Mutating a minibinder against a bacterial helix-turn-helix protein

A glutamate stood out at the binding site, a charge set among leucines and a phenylalanine on the helices of the target, a bacterial DNA-binding helix-turn-helix protein.

Target sequence: MWLRSKKEFMKKFGKRVKMFRLLTNLTQEQLAEKCDCSAQTISGIETGYSFPSSNILFKLAEILEVSPAEFFKFENVSGKEINSMVQQLSEEFVNLSEEQQKIMIKIMKVL

Starting minibinder, 79 residues in three helices: SDAAFEGFTPLVQVVLMFVFLKSIATIRRRYKQGVDSEEDVEETVQEAKEAAEQIMKDFDPEDKQAVIDVMHAAAERAE

Co-folded model of the target and the binder:
Amino acid sequence: MWLRSKKEFMKKFGKRVKMFRLLTNLTQEQLAEKCDCSAQTISGIETGYSFPSSNILFKLAEILEVSPAEFFKFENVSGKEINSMVQQLSEEFVNLSEEQQKIMIKIMKVL
Amino acid sequence: SDAAFEGFTPLVQVVLMFVFLKSIATIRRRYKQGVDSEEDVEETVQEAKEAAEQIMKDFDPEDKQAVIDVMHAAAERAE
């Protein structure tokens, strides 16, 4: 389930990057040059194959003349949907047994 | 918590959600397979840690550290 959600997130993110690139009349190669990365990196981001580093993300925002937050404003995601995701996190945690919750805490400590 | 999420960029918030959900999914999957010993617990923890590292590997060290800091703080509060 979460792997499918990650894929869908990365595809939606990449579609917004592509939309903003097209609005600025840049090719993937031209955008890559301005971001100091490869055209394959831009293509991978736009198709949802990879997610940009923070440095590339902020360069994309600068070059495309948008706030970085604009990349996350999917048509199907709103502030209410983000709050719903937070509610889902809480439900997933409380539905764990006490023993499983202790394991989750151990995981959080060793990251 | 909601307050911790609001203090960070949307990118860090989303990464936190993915890491958290992946860790829970790993725990649930391992428990279906059987977790009967302390060795099984440690294997579960290690597997979840590796999965989280894979999720975070494409992010700058500063963003990765922000996610780690939130997770550590949440763990301390849960104890």

That glutamate, target Glu92, initially formed a salt bridge with binder Arg28, beside a hydrophobic target surface that included Leu89, Phe93, Met104 and Ile107. Every structure and outcome here was a model's prediction, and none was measured in a laboratory. Each step mutated the parent sequence, meaning the best binder so far; the residues described as being touched belong to the target.

Step 1. Phe20→Tyr added a hydroxyl to a helix 1 ring that rested on target Leu89, Phe93 and Met104. Predicted binding was weaker, and the parent stayed. No reliable pose emerged, but a hydroxyl may have been costly to bury among these nonpolar groups.

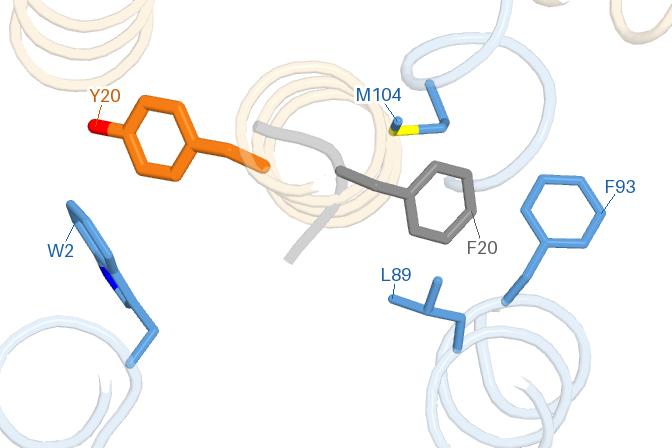
Phe20→Tyr, with the old side chain gray, the new one orange and target Trp2, Leu89, Phe93 and Met104 blue. Each close-up shows one of several predicted models, with close polar atoms joined by dashes; a bond that most other predictions lack is treated as absent in the text.

Step 2. Val19→Arg replaced a helix 1 residue that only grazed target Leu111. The variant underperformed in silico and was dropped. It could not be placed with confidence; perhaps a long, charged side chain disturbed the binder's own packing.

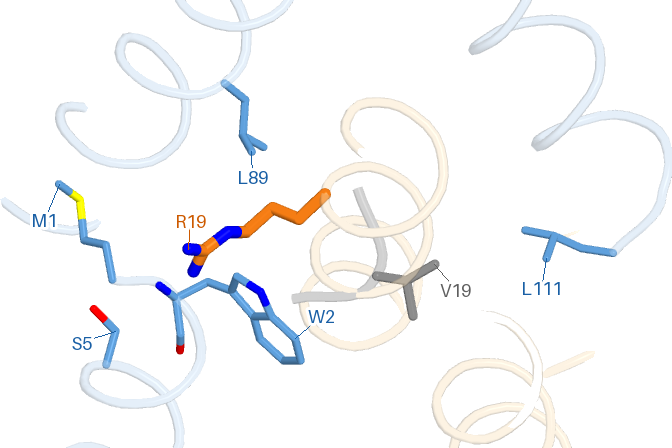
Val19→Arg near target Trp2, Leu89 and Leu111.

Step 3. Phe20→Pro removed the ring lying on target Leu89, Phe93 and Met104, while Val45→Ala trimmed a helix 2 contact with Lys106 and Ile107. Computed binding went down, and neither was kept. The pose was uncertain. Proline probably distorted helix 1, though the two effects were not separated.

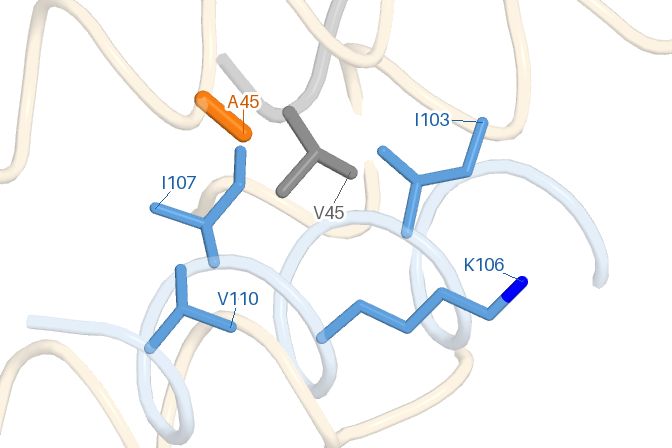
Val45→Ala beside target Ile103, Lys106, Ile107 and Val110.

Step 4. Ala78→Phe enlarged a helix 3 residue that touched target Ile105. This was a better predicted binder and became the parent sequence. The pose shifted, and the ring reached Leu89, Ser90, Phe93 and Met108 as well as Ile105, probably covering hydrophobic surface that a methyl group could not. Binder Arg28 lost its hydrogen bond to the Glu92 backbone.

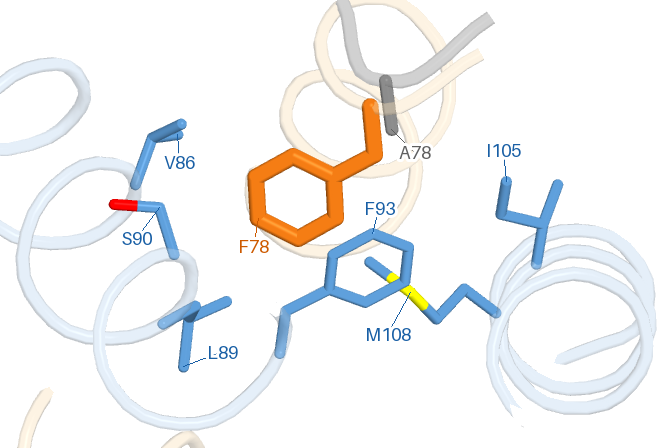
Ala78→Phe among target Leu89, Ser90, Phe93, Ile105 and Met108.

Step 5. His72→Gln altered a helix 3 residue that lay against target Lys109 and hydrogen-bonded to its backbone. The result was inferior by the score, so histidine stayed. In a shifted pose, glutamine kept the hydrogen bond but lost the packing, suggesting that the ring's flat surface mattered too.

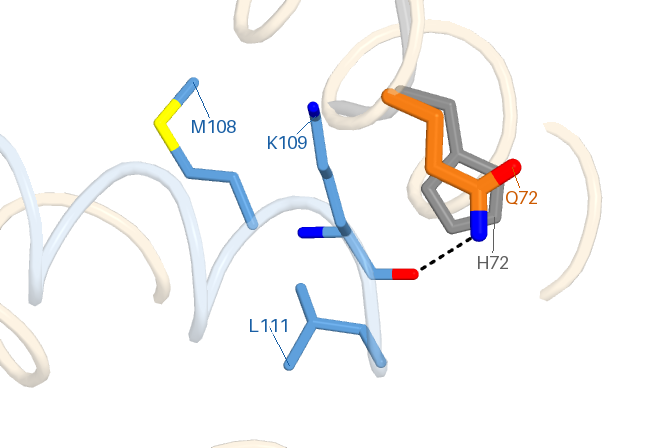
His72→Gln beside target Met108, Lys109 and Leu111.

Step 6. Leu16→Val, Leu21→Arg and Tyr31→Phe changed helix 1, where Leu16 had touched target Met85 and Leu89, Leu21 had touched Glu92, and Tyr31 had touched Gln100. Computed binding went up, and all three were carried forward. Val16 kept the same partners, Arg21 added a salt bridge to Glu92, and Phe31 met Glu99, Gln100 and Ile103. Either the charge pairing or the broader ring contact could have helped.

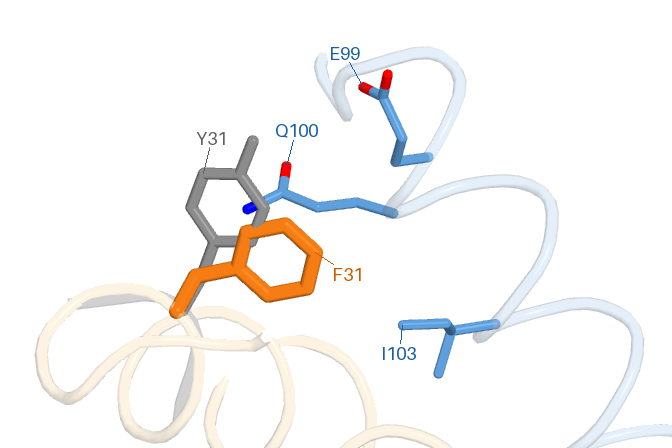
Tyr31→Phe with target Glu99, Gln100 and Ile103.

Step 7. Ala74→Leu lengthened a helix 3 side chain that scarcely reached target Leu89 and Met108. It outperformed the parent in silico and was adopted. Leucine settled against Val86, plausibly extending the hydrophobic patch one turn from binder Phe78. Elsewhere, binder Arg21 gained a hydrogen bond to Gln88.

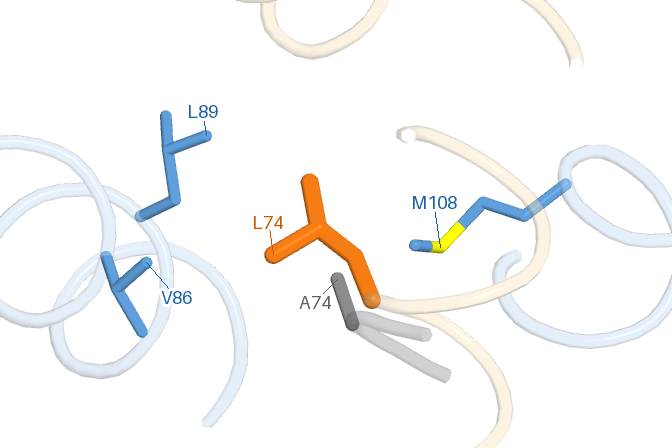
Ala74→Leu near target Val86, Leu89 and Met108.

Step 8. Ile24→Asp came with Val45→Trp. On helix 1, the isoleucine had contacted target Glu92, Leu96 and Met104; the valine had met Lys106 and Ile107. Predicted binding was far weaker, and the pair was discarded. With no dependable pose, the cause remained open: aspartate may have repelled Glu92, or tryptophan may have been too bulky.

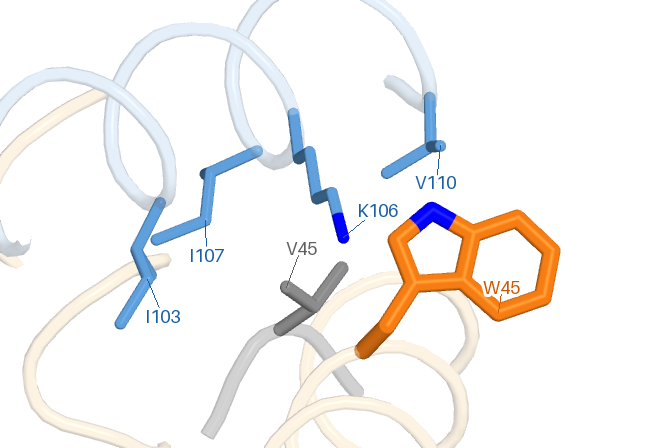
Val45→Trp beside target Ile103, Lys106, Ile107 and Val110.

Step 9. Phe5→Val shrank an N-terminal loop residue lying on target Ile82 and Val86. Computed binding hardly moved, and the parent was retained. Valine held only Ile82, so the ring's extra reach seemed dispensable.

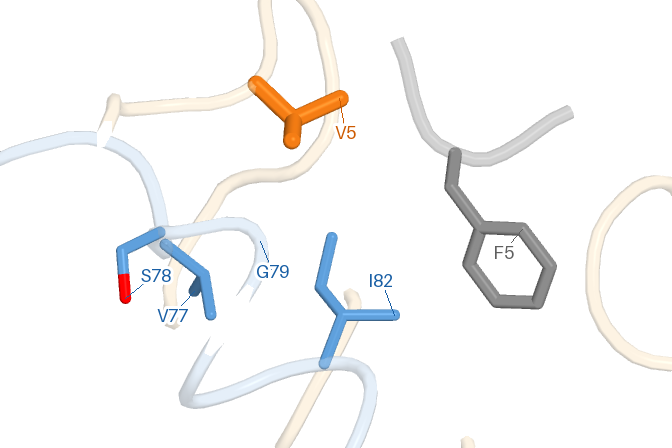
Phe5→Val near target Val77, Ser78, Gly79 and Ile82.

Step 10. Pro10→Ala, Ser23→Arg and Arg28→Phe all fell in helix 1. Pro10 had touched target Glu75 and Val77, Ser23 had sat against Met104 and Ile107, and Arg28 had merely brushed Asn95, Leu96 and Gln100. The variant was a much poorer predicted binder and was set aside. It had no convincing pose. Forcing arginine into serine's hydrophobic surroundings was one plausible cause, but no mutation was tested alone.

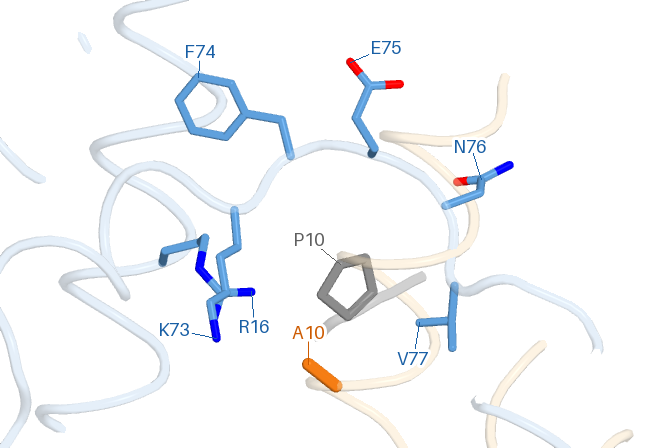
Pro10→Ala near target Glu75, Asn76 and Val77.

Step 11. Leu74→Phe put a ring where leucine met target Val86. The two designs were about level by the score, and leucine stayed. Phenylalanine also reached Met85, Leu89 and Met108, while binder Phe78 lost Leu89. The neighbouring rings may simply have divided the same surface between them.

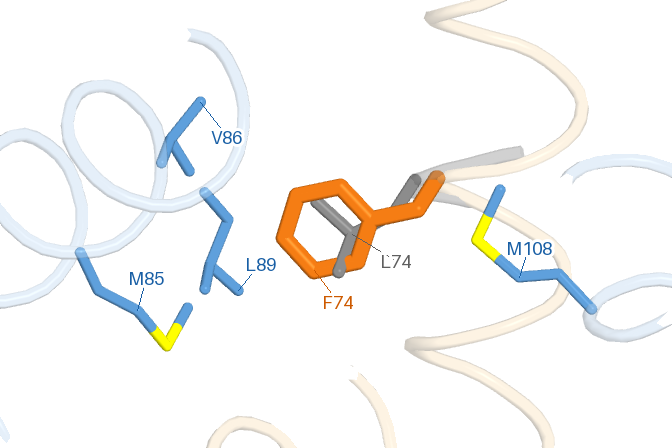
Leu74→Phe among target Met85, Val86, Leu89 and Met108.

Step 12. Arg28→Lys altered a residue glancing off target Asn95, Leu96 and Gln100, and Glu79→Gln neutralized the last side chain, which touched Ile105 and paired with Lys109. Predicted binding was essentially unchanged, so neither was adopted. Lys28 remained peripheral. Gln79 kept Ile105 and hydrogen-bonded to Lys109, apparently an adequate substitute for the salt bridge.

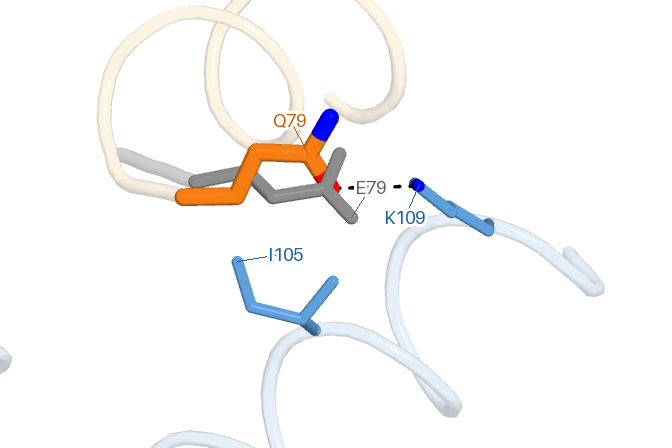
Glu79→Gln with target Ile105 and Lys109.

Step 13. Phe18→Lys replaced a helix 1 ring resting on target Leu23. Predicted binding was stronger, making this the parent sequence. The lysine lay along Leu22 and hydrogen-bonded to both that residue's backbone and Asn25. A flexible hydrocarbon stem with a polar tip probably suited this partly polar spot better than a ring.

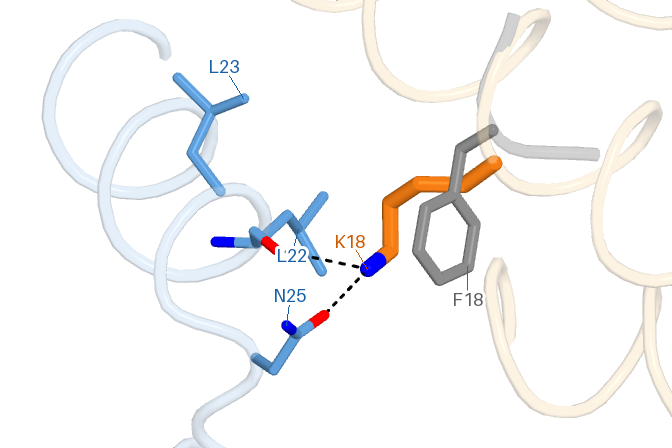
Phe18→Lys beside target Leu22, Leu23 and Asn25.

Step 14. Ile24→Arg introduced a positive charge where isoleucine touched target Glu92, Leu96 and Met104. It underperformed in silico and was not kept. Arginine retained those partners and added a hydrogen bond to the Glu92 backbone, but formed no salt bridge. Binder Leu11 and Lys18 lost packing on the target's N-terminal region. Those losses, or partial burial of the charge, may have outweighed the new bond.

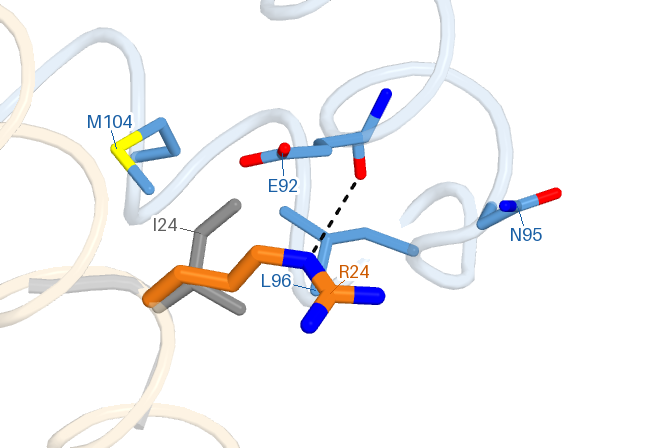
Ile24→Arg among target Glu92, Asn95, Leu96 and Met104.

Step 15. Val45→Phe enlarged a contact with target Ile107, while Phe78→Ile removed the ring on Leu89, Ser90 and Phe93. Computed binding fell steeply, and the parent stood. Phe45 spread over Ile103, Lys106, Ile107 and Val110, Ile78 lost Leu89, and binder Leu11 changed partners. Crowding at 45, poorer filling at 78, or both could have been responsible.

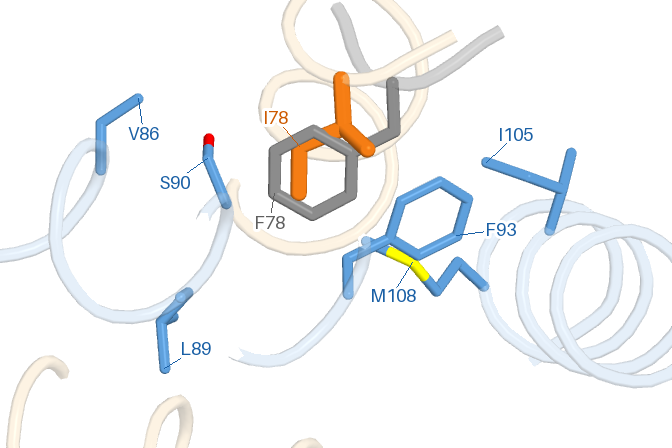
Phe78→Ile near target Leu89, Ser90, Phe93 and Met108.

Step 16. Phe20→Pro, now on its own, replaced a ring contacting target Leu89, Met104 and Met108. The variant was far inferior by the score and was dropped. No trustworthy pose was found. Proline lacks the amide hydrogen that a mid-helix residue needs, so it probably cost both helical geometry and hydrophobic packing.

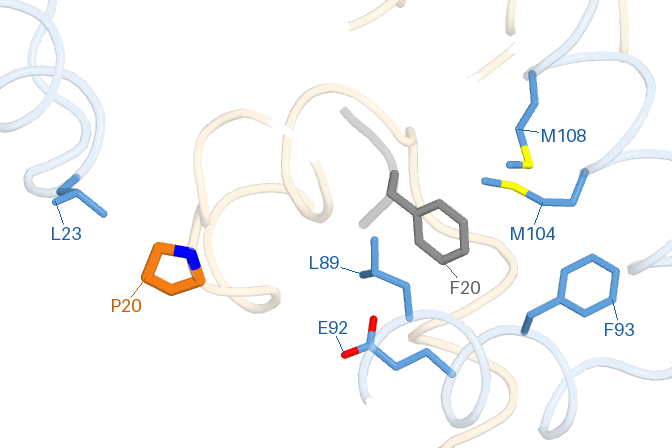
Phe20→Pro among target Leu89, Phe93, Met104 and Met108.

Step 17. Phe8→Tyr, Gln13→Ala and Lys49→Met were combined. In the N-terminal loop, Phe8 had touched target Val77, Ile82 and Met85 and shared a backbone hydrogen bond with Val77. Gln13 on helix 1 had also met Val77, and Lys49 on helix 2 had skimmed Val110 and Leu111. Computed binding held about steady, leaving the parent in place. Tyr8 kept the packing without the hydrogen bond, Ala13 made no lasting contact, and Met49 engaged Val110. Gains and losses may have cancelled.

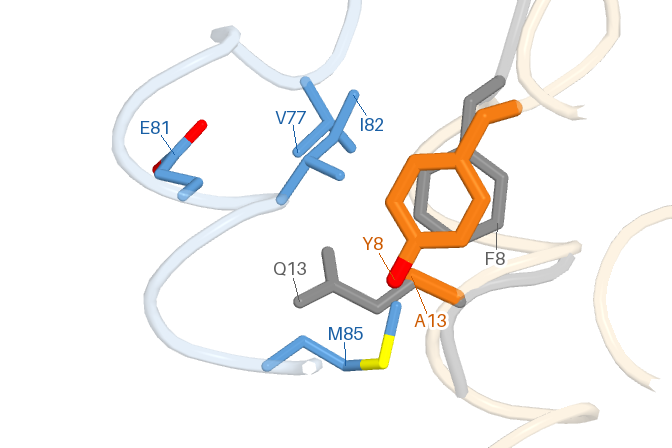
Phe8→Tyr and Gln13→Ala with target Val77, Glu81, Ile82 and Met85.

Step 18. Phe8→Leu changed that same loop contact with target Val77, Ile82 and Met85, and Val16→Leu restored leucine where valine now hardly reached Met85 and Leu89. The pair gave a better predicted binder and was carried forward. Leu8 preserved the packing and backbone hydrogen bond, Leu16 rested on Met85, and binder Asp60 gained a salt bridge to Lys15. A closer fit around Met85 may have helped, though neither mutation could be credited alone.

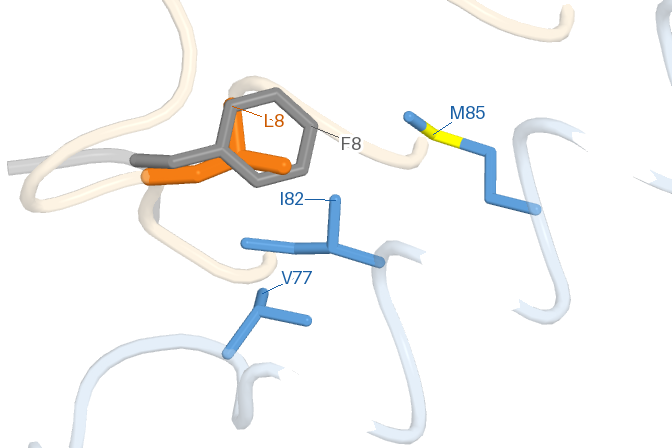
Phe8→Leu beside target Val77, Ile82 and Met85.

Step 19. Gln13→His exchanged a helix 1 residue lying against target Val77 and Met85. Predicted binding was much the same, and glutamine stayed. Histidine kept both contacts, suggesting that either medium-sized polar side chain could serve.

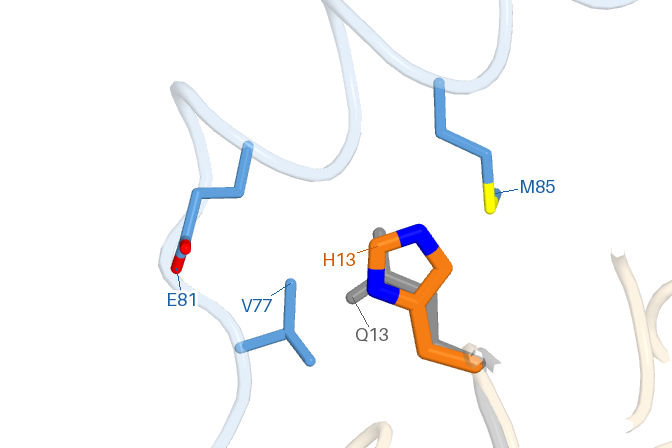
Gln13→His near target Val77, Glu81 and Met85.

The best design came from step 18, with a confidently modelled interface and far stronger predicted binding than the start. It carried Phe8→Leu, Phe18→Lys, Leu21→Arg, Tyr31→Phe, Ala74→Leu and Ala78→Phe.

Final sequence: SDAAFEGLTPLVQVVLMKVFRKSIATIRRRFKQGVDSEEDVEETVQEAKEAAEQIMKDFDPEDKQAVIDVMHALAERFE

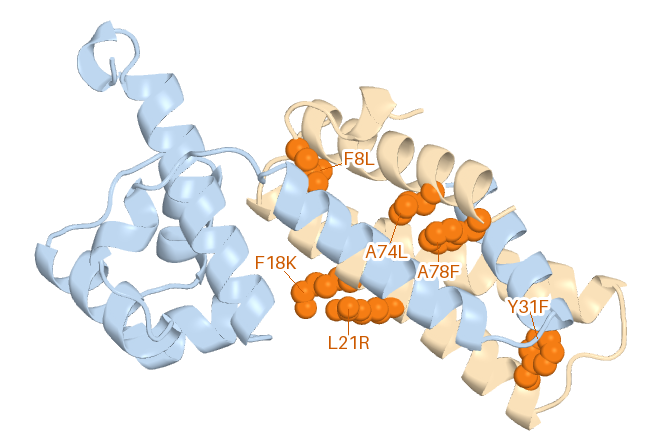
The final complex, with the target pale blue, the binder pale orange and side chains that differ from the start as orange spheres.

The predictions favored hydrophobic coverage of the target's C-terminal helices. Binder Phe20 and Phe78 shared target Leu89 and Met108, binder Ile24 and Ile27 covered target Met104, and position 74 was served by leucine or phenylalanine against target Val86. In the binder's loop, Leu8 joined nonpolar packing to a backbone hydrogen bond with target Val77.

Around this core, they favored side chains that both packed and made polar bonds: binder Lys18 at target Leu22 and Asn25, His72 at target Lys109 and, though never tested alone, Arg21 at target Glu92. Binder positions 5, 13 and 79 tolerated the substitutions tried, as position 28 did lysine.

The changes to avoid, by these predictions, were proline or tyrosine at binder position 20, arginine at 19 or 24, and glutamine at 72. Arginine at 23, aspartate at 24, isoleucine at 78 and replacements for Val45 were also suspect, but appeared only in combinations. Added contacts did not reliably raise computed binding; what seemed to count was a side chain whose size and polarity matched its surroundings.